The target is a DUF952 domain-containing protein from Eubacterium; the sequence used here may be a single domain of it. Its binding site combines aromatic and polar side chains on helices with a neighbouring stretch of loop.

Target sequence: MFIIHSLKESDWNECKDKKYYGDFSINKFGFIHCSEISTYQWVAPNFKNETEKMVLLVIDTDKLENKVVWEDLRNCGVKYPHIYGLLNISAVVDVVLHLWSDDKEWIVNEELLKYNNES

Starting minibinder, 74 residues: LPPPPDPEKFATFQRLLERLEEAAAAGDEDAADEVVAEMREFAPPMYRAWARFYREYEDGEISLEELVRLVKMQ

Folding the sequences together gives this model.
């Protein structure tokens, strides 16, 4: 199945040619915070003040070297996938631009539609 | 498409985030400490993930603005 992770494009450019990503996230949180495409709308507002371009990594969970656990740490009624360890870059199957409306609302990039996890 | 499963709880946490941002913008550490305590009571499992950078904030290793940024990355 596919999960997504948002980060600054500059941060992605620094790590895209490496084997692993997430040293900062592991040191600060103990995991890498992800979402599903259907739940990212609840995460996106946290980044409304970001001035740098952002991208979304599309991650194939079948290719991950580390475990993914769905958790609701914020007690908001939505479980989010957390990667408990470094992200092996080989699990990133696509990178798409994080789109914003003029009002700083997240716009679903059409390129994400092929990664739908509906069951 | 899907609404949050618990809209009231979702809104409660969003309001806590807004108050934390306001405290940081004002440089009001007493207000920020109050919000963090409320977040800890509201979502205890989240505390483990945030305890590391909250301690760094208390020790002066990161600023209140950086604390807000880290909390929002969750």
């Amino acid at each position: 199945m596919f999960i997504i992770h948002s980060l600054k494009e500059s941060d992605w450019n620094e790590c895209k040619d490496k084997k692993y990503y997430g040293d900062f996230s592991i040191n600060k949180f103990g995991f890498i915070h992800c979402s599903e495409i259907s739940t990212y709308q609840w995460v996106a507002p946290n980044f409304k003040n970001e001035t740098e371009k952002m991208v979304l990594l599309v991650i194939d969970t079948d290719k991950l070297e580390n475990k993914v656990v769905w958790e609701d740490l914020r007690n908001c009624g939505v479980k989010y996938p957390h990667i408990y360890g470094l992200l092996n870059i080989s699990a990133v199957v696509d990178v798409v631009l994080h789109l914003w409306s003029d009002d700083k609302e997240w716009i679903v990039n059409e390129e994400l539609l092929k990664y739908n996890n509906e069951s | 498409l899907p609404p949050p499963p618990d809209p009231e709880k979702f809104a409660t946490f969003q309001r806590l985030l807004e108050r934390l941002e306001e405290a940081a913008a004002a440089g009001d550490e007493d207000a920020a400490d109050e919000v963090v305590a409320e977040m800890r009571e509201f979502a205890p499992p989240m505390y483990r993930a945030w305890a590391r950078f909250y301690r760094e904030y208390e020790d002066g290793e990161i600023s209140l603005e950086e604390l807000v940024r880290l909390v929002k990355m969750q």

All structures and outcomes here are computed rather than measured, with each mutation's effect inferred from a predicted interface.

At the start, the binder's N-terminal loop and first helix lie against target Trp42 and the target loop running from Leu73 to Val78. Its second and third helices also reach that loop, while its third and fourth cover a target patch formed by Phe24, Lys28, Phe29 and Phe31. Mutations always refer to the binder, and each step is compared with the baseline, the best design up to that point.

Step 1 assesses p.Phe10Ile, whose predicted binding is on par with the baseline. In the first helix, binder Phe10 rests against target Trp42 and Cys76, whereas the smaller isoleucine keeps only Trp42. Contacts with target Asn75 rearrange and binder Leu17 reaches target Asn46, which may offset the loss. The mutation is not kept.

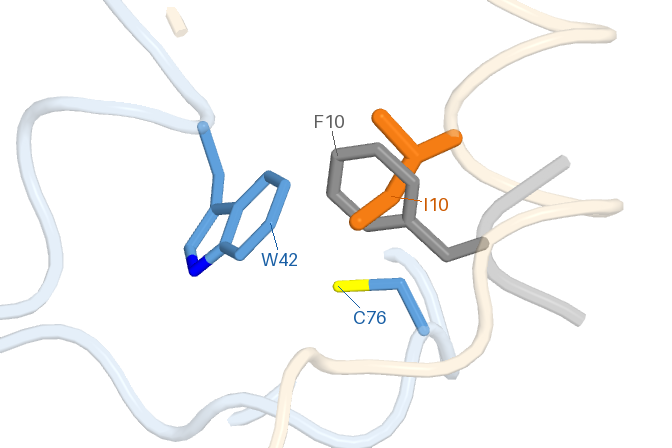
Binder p.Phe10Ile, with the old side chain in gray, the new one in orange, and target Trp42 and Cys76 in blue. In every panel, a dashed line is a polar contact in that particular model; the text follows the consensus of the predictions, so the two can differ.

In step 2, p.Lys9Ile, predicted engagement of the target wanes. Binder Lys9, in the first helix, lies against target Asn75, and the variant cannot be placed reliably. A flexible side chain with a polar tip may suit this asparagine better than a branched hydrocarbon. Lysine stays.

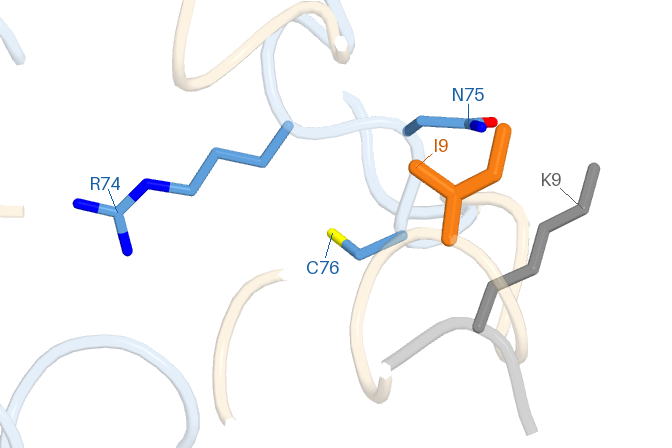
Binder p.Lys9Ile overlaid on the baseline pose, with target Arg74, Asn75 and Cys76.

Step 3 combines p.Leu1Met, p.Ala43Val and p.Phe53Ile, which together seem not to matter for predicted binding. Binder residue 1 still grazes target Gln41, and loop residue 43 still meets target Arg74. In the third helix, Ile53 keeps target Phe29 but loses Lys28. Binder Met46 releases target Leu73 and Arg74, perhaps balanced by new contacts such as binder Tyr47 with Leu73. None of the mutations is retained.

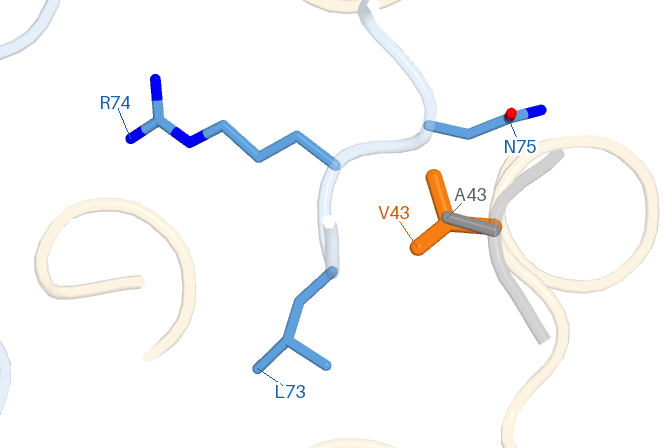
Binder p.Ala43Val with target Leu73, Arg74 and Asn75.

For p.Pro45Arg, in step 4, the predicted affinity improves. Proline in the binder's third helix only brushes target Leu73. Arginine packs against that leucine and forms a salt bridge with target Glu71, so its long aliphatic stem and positive tip plausibly both contribute. This variant becomes the baseline.

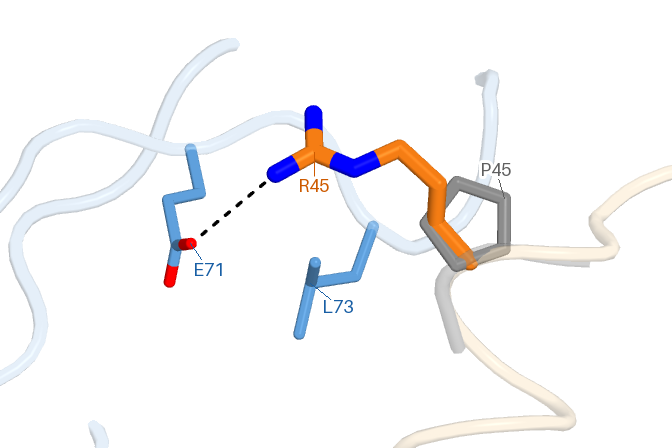
Binder p.Pro45Arg with target Glu71 and Leu73.

Step 5 assesses p.Pro2Gln, p.Leu17Tyr and p.Phe53Tyr together, and modelled binding is weaker than the baseline's. Beforehand, binder Pro2 contacts target Gln41, Leu17 lies at the fringe of target Asn46 and Arg74, and Phe53 meets target Phe29. The variant has no dependable pose, and the loss cannot be assigned to one mutation. All are discarded.

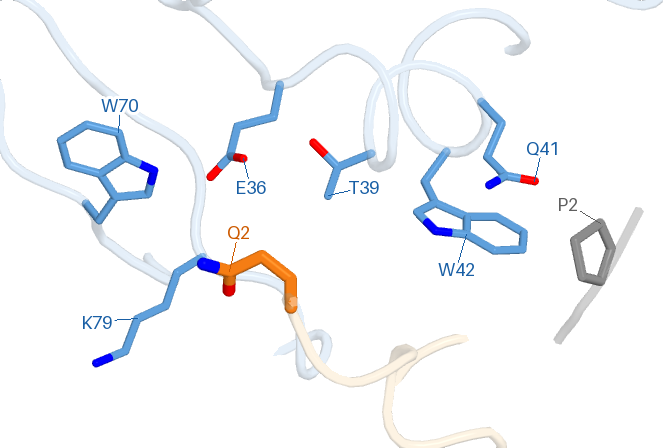
Binder p.Pro2Gln overlaid on the baseline pose, with target residues including Gln41 and Trp42.

With p.Pro4Ala, p.Arg45Ile and p.Val71Pro in step 6, predicted engagement falls sharply. In the baseline, binder Pro4 sits on target Trp42, Arg45 pairs with target Glu71, and the Val71 backbone hydrogen-bonds to target Arg74. The new contacts are uncertain. Isoleucine cannot form the salt bridge and proline may distort the fourth helix, but these effects are not separated. The set is dropped.

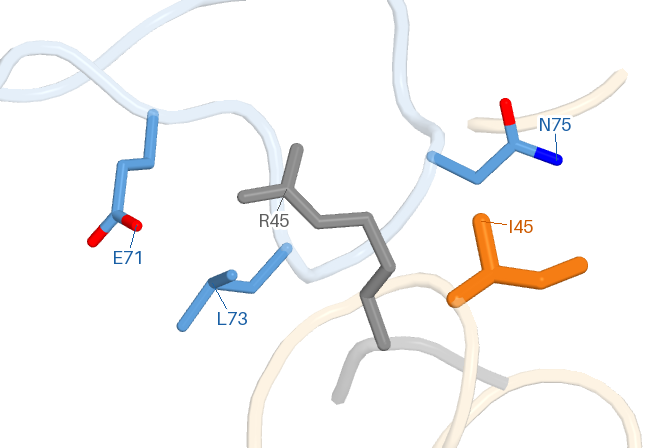
Binder p.Arg45Ile overlaid on the baseline pose, with target Glu71, Leu73 and Asn75.

Step 7 repeats p.Phe10Ile, now alongside binder Arg45, and it seems to hurt predicted binding. The phenylalanine rests on target Trp42, while the variant yields no trustworthy arrangement. The contacts do not explain the difference from step 1, but a substitution tolerated in one background can evidently be costly in another. Phenylalanine stays.

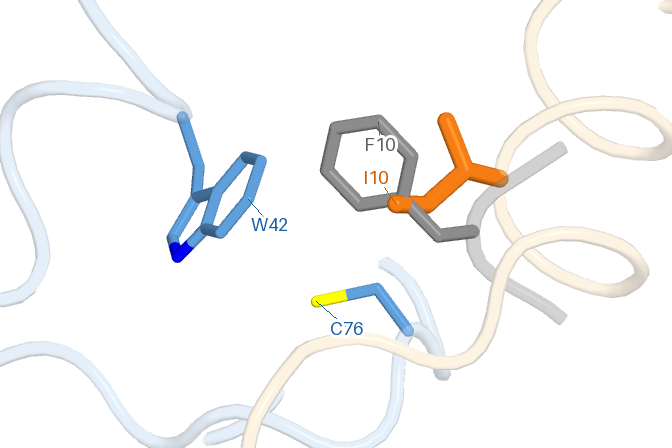
Binder p.Phe10Ile with target Trp42 and Cys76.

For p.Met73Glu, in step 8, the computed affinity declines. Binder Met73, in the fourth helix, nestles against target Phe24 and Phe29. The variant's placement is unresolved, but a carboxylate would probably shed water beside these rings without gaining a polar partner. Methionine is retained.

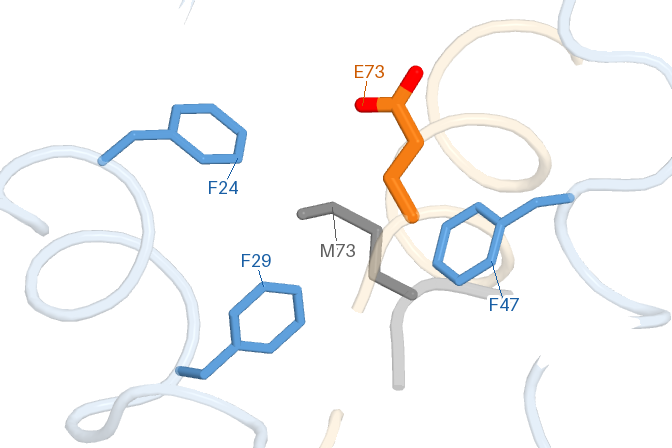
Binder p.Met73Glu overlaid on the baseline pose, with target Phe24, Phe29 and Phe47.

Step 9 tests p.Val71Asp, which is predicted to bind more weakly than the baseline. Binder Val71 hydrogen-bonds to target Arg74 through its backbone, so an acidic side chain need not reach the arginine. No reliable pose emerges; aspartate may instead unsettle the fourth helix. Valine stays.

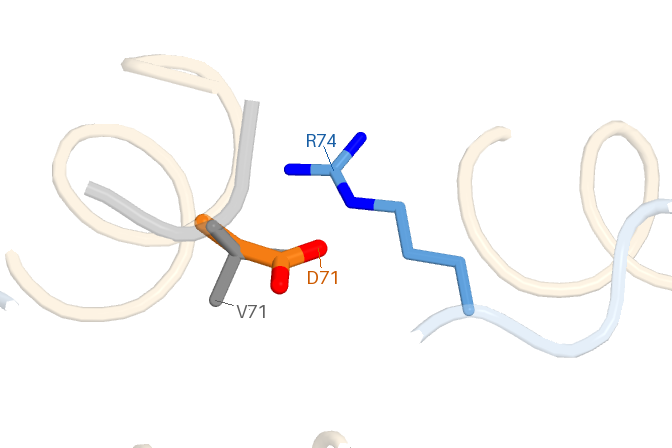
Binder p.Val71Asp with target Arg74.

In step 10, p.Phe53Pro, modelled engagement persists essentially unchanged. Proline touches target Phe29 as phenylalanine does, while binder Ala49 and Trp50 gain contacts with target Phe31 and His33, respectively. Although proline often disrupts helices, it appears tolerated here, suggesting that this contact needs no aromatic ring. The baseline stands.

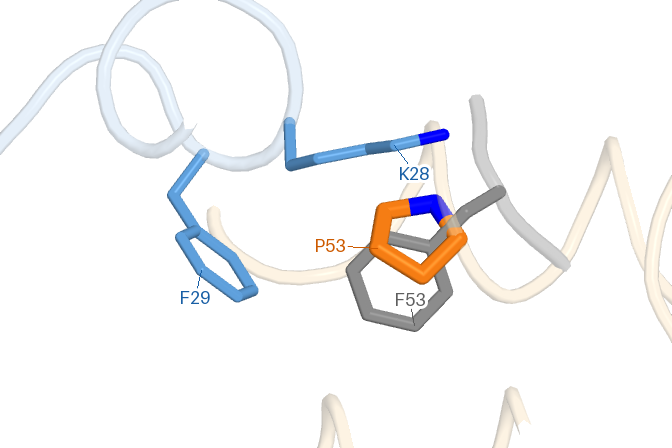
Binder p.Phe53Pro with target Lys28 and Phe29.

Step 11 joins p.Arg52Tyr, p.Phe53Ile and p.Gln74Arg, which seem to hurt predicted binding severely. In the baseline, binder Arg52 hydrogen-bonds to the backbone of target Asn27, Phe53 contacts target Phe29, and terminal Gln74 skims target His33, Arg74 and their neighbours. The variant cannot be positioned with confidence. Loss of the hydrogen bond or repulsion from target Arg74 could contribute, though neither is isolated. The set is rejected.

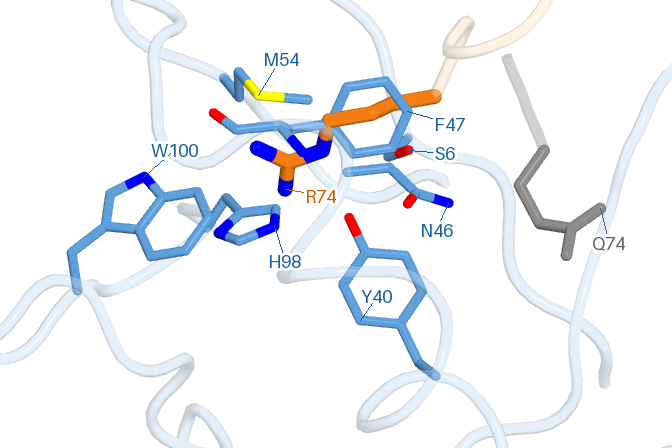
Binder p.Gln74Arg overlaid on the baseline pose, with target residues including Asn46 and Phe47.

For p.Leu1Gly, in step 12, the predicted affinity declines steeply. The binder's N-terminal leucine makes only glancing contact with target Gln41, and the variant gives no dependable pose. So slight a contact does not explain so large a loss. Leucine stays.

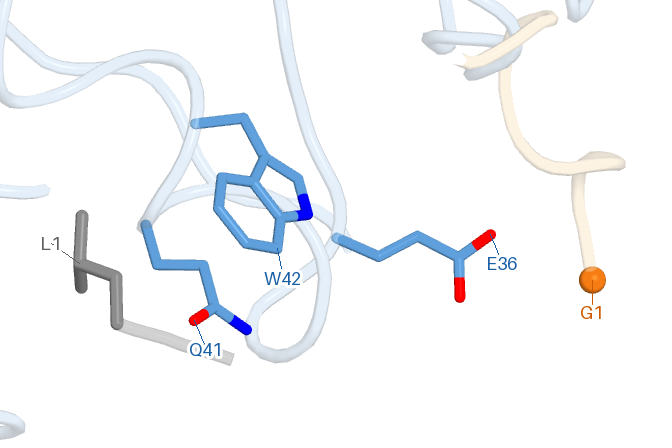
Binder p.Leu1Gly overlaid on the baseline pose, with target Glu36, Gln41 and Trp42.

Step 13 assesses p.Lys72Met, whose expected binding is far weaker than the baseline's. Binder Lys72, in the fourth helix, lies against target Asn46; the methionine's contacts cannot be established. Methionine has a similar reach but no charge, which suggests that the amino group matters in this polar setting. Lysine is retained.

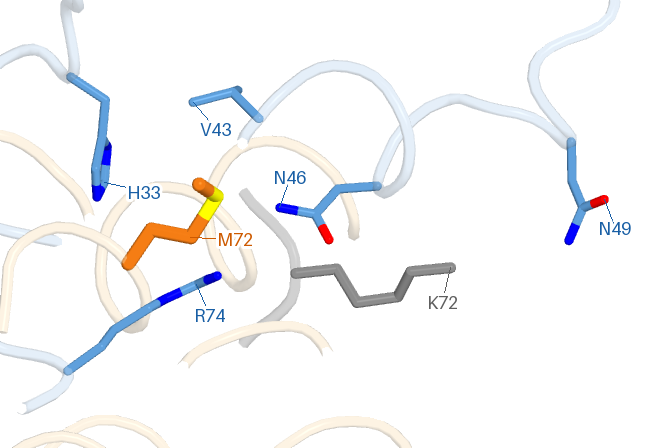
Binder p.Lys72Met overlaid on the baseline pose, with target residues including Asn46, Asn49 and Arg74.

With p.Gln74Ile in step 14, predicted engagement intensifies. The binder's terminal glutamine hardly touches the target, whereas isoleucine packs against target Phe29 and hydrogen-bonds through its backbone to target His33. Binder Ala49 and Phe53 also gain target Phe31 and Lys28, respectively, although Arg45 leaves target Leu73. A hydrophobic side chain plausibly seats the chain end on the aromatic patch. The mutation is carried forward.

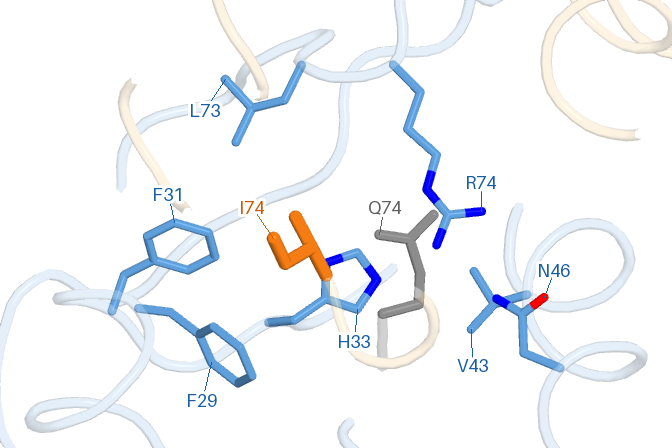
Binder p.Gln74Ile with target residues including Phe29, Phe31 and His33.

Step 15 applies p.Phe10Ile to this new baseline, and it seems to hurt modelled binding. The phenylalanine's packing against target Trp42 disappears, leaving isoleucine just within reach of target Cys76. A new backbone hydrogen bond between binder Asp6 and Cys76 apparently does not compensate. The larger ring may reach Trp42 more dependably across backgrounds, and it is kept.

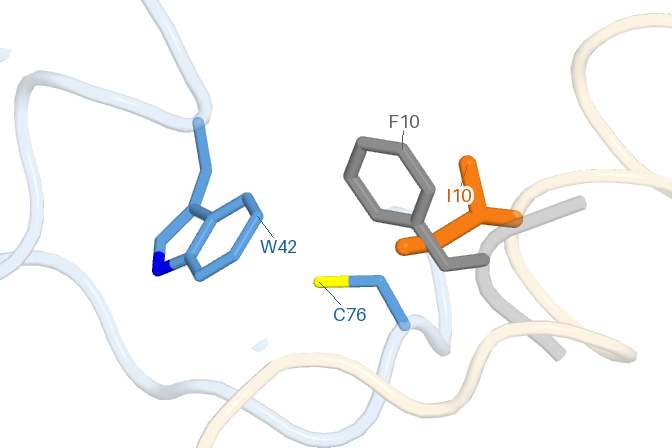
Binder p.Phe10Ile beside target Trp42 and Cys76.

For p.Pro2Leu, in step 16, the predicted affinity holds steady. Proline in the binder's N-terminal loop only grazes target Gln41 and Trp42, while the leucine backbone hydrogen-bonds to both. The salt bridge from binder Arg45 to target Glu71 is lost, so the changes may cancel. The baseline is unchanged.

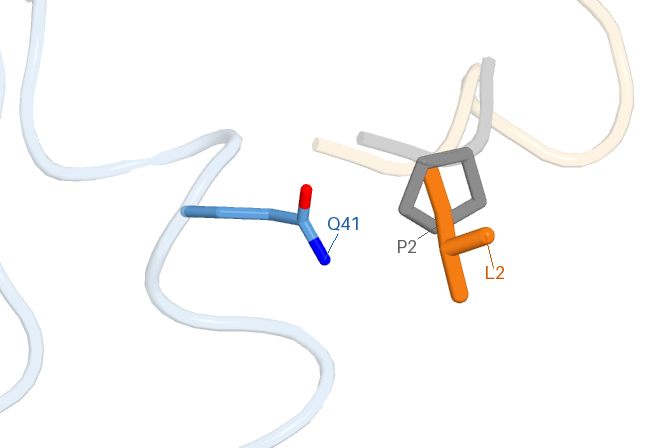
Binder p.Pro2Leu with target Gln41.

Step 17 assesses p.Phe42Trp, p.Ala49Val and p.Leu70Ile together, and predicted binding is stronger than the baseline's. In the second helix, binder Trp42 preserves the phenylalanine's contacts with target Asn75 and adds hydrogen bonds to the backbone of target Arg74 and Asn75, using an indole NH that phenylalanine lacks. In the third helix, Val49 spans target Phe29 and Phe31, where alanine meets only Phe31. In the fourth, Ile70 keeps target Phe29 but gives up Phe24 and Lys28. Binder Phe10 also gains a backbone hydrogen bond with target Cys76. The improvement belongs to the set, which is carried forward whole.

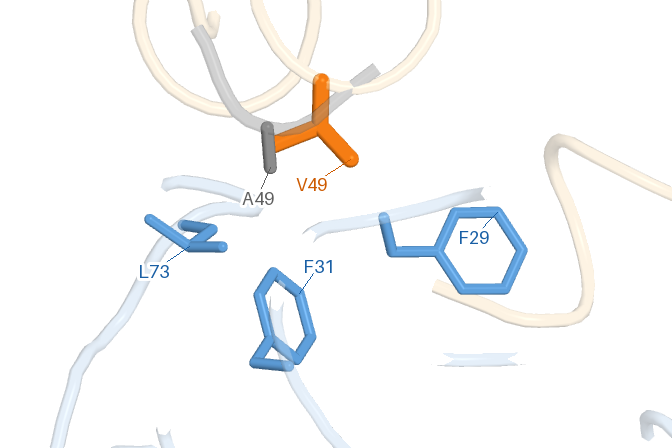
Binder p.Ala49Val with target Phe29, Phe31 and Leu73.

In step 18, p.Met46Phe, computed engagement strengthens. Both side chains pack from the third helix against target Leu73 and Arg74, but a flat, rigid ring may fit the leucine and the arginine stem more closely. Binder Phe13 gains target Cys76 and Phe53 regains target Phe29, while binder Trp42 and Lys72 lose hydrogen bonds to target Arg74. The variant becomes the baseline.

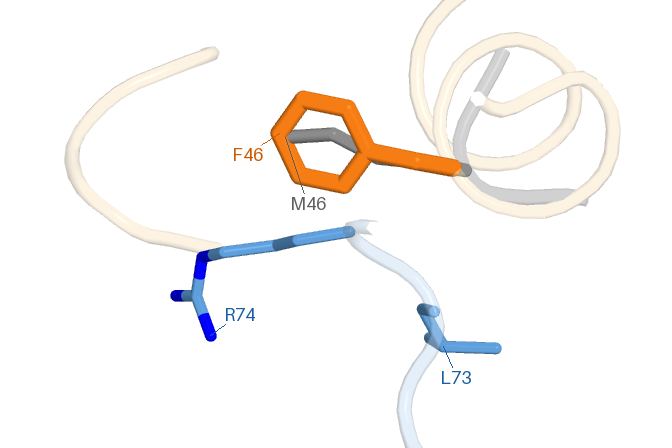
Binder p.Met46Phe with target Leu73 and Arg74.

Step 19 makes the reversion p.Ile70Leu, which seems not to matter for predicted binding. Isoleucine rests on target Phe29, whereas leucine only skims target Phe24 and Phe29, and binder Arg52 comes near the like-charged target Lys28. The result suggests that the gain in step 17 owes more to binder Trp42, Val49 or both. Isoleucine stays.

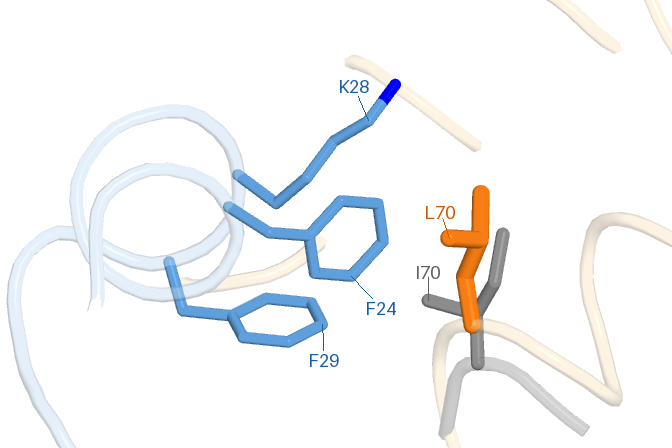
Binder p.Ile70Leu with target Phe24, Lys28 and Phe29.

The best design overall comes from step 18 and carries p.Phe42Trp, p.Pro45Arg, p.Met46Phe, p.Ala49Val, p.Leu70Ile and p.Gln74Ile. It is predicted to bind far better than the starting design, and its interface is modelled with confidence.

Final sequence: LPPPPDPEKFATFQRLLERLEEAAAAGDEDAADEVVAEMREWAPRFYRVWARFYREYEDGEISLEELVRIVKMI

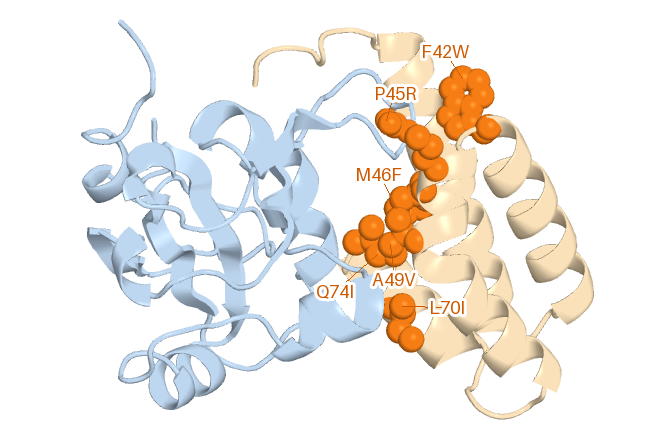
The whole final complex, with the target in pale blue, the binder in pale orange, and side chains that differ from the start as orange spheres.

Against this target, the predictions favor hydrophobic cover for the aromatic patch around target Phe29, supplied by binder Val49, Phe53, Ile70, Met73 and Ile74. Isoleucine at position 74 helps as a single mutation, while positions 53 and 70 tolerate some other nonpolar residues. Along the target loop from Leu73 to Cys76, they favor phenylalanine at binder position 46 and arginine at 45, accompanied by Phe13 and the hydrogen-bonding binder Trp42. Arg45 ends up against target Leu73 without its earlier salt bridge, so its value may extend beyond charge. Target Trp42 is covered by binder Pro4, Pro5 and Phe10. At the polar margins, long basic side chains at binder positions 9, 52 and 72 meet target Asn75, the Asn27 backbone and Asn46, respectively.

The predictions disfavor acidic residues at binder positions 71 and 73, hydrophobic replacements for Lys9 and Lys72, isoleucine at position 10 in the improved backgrounds and, for reasons the contacts do not reveal, glycine at position 1.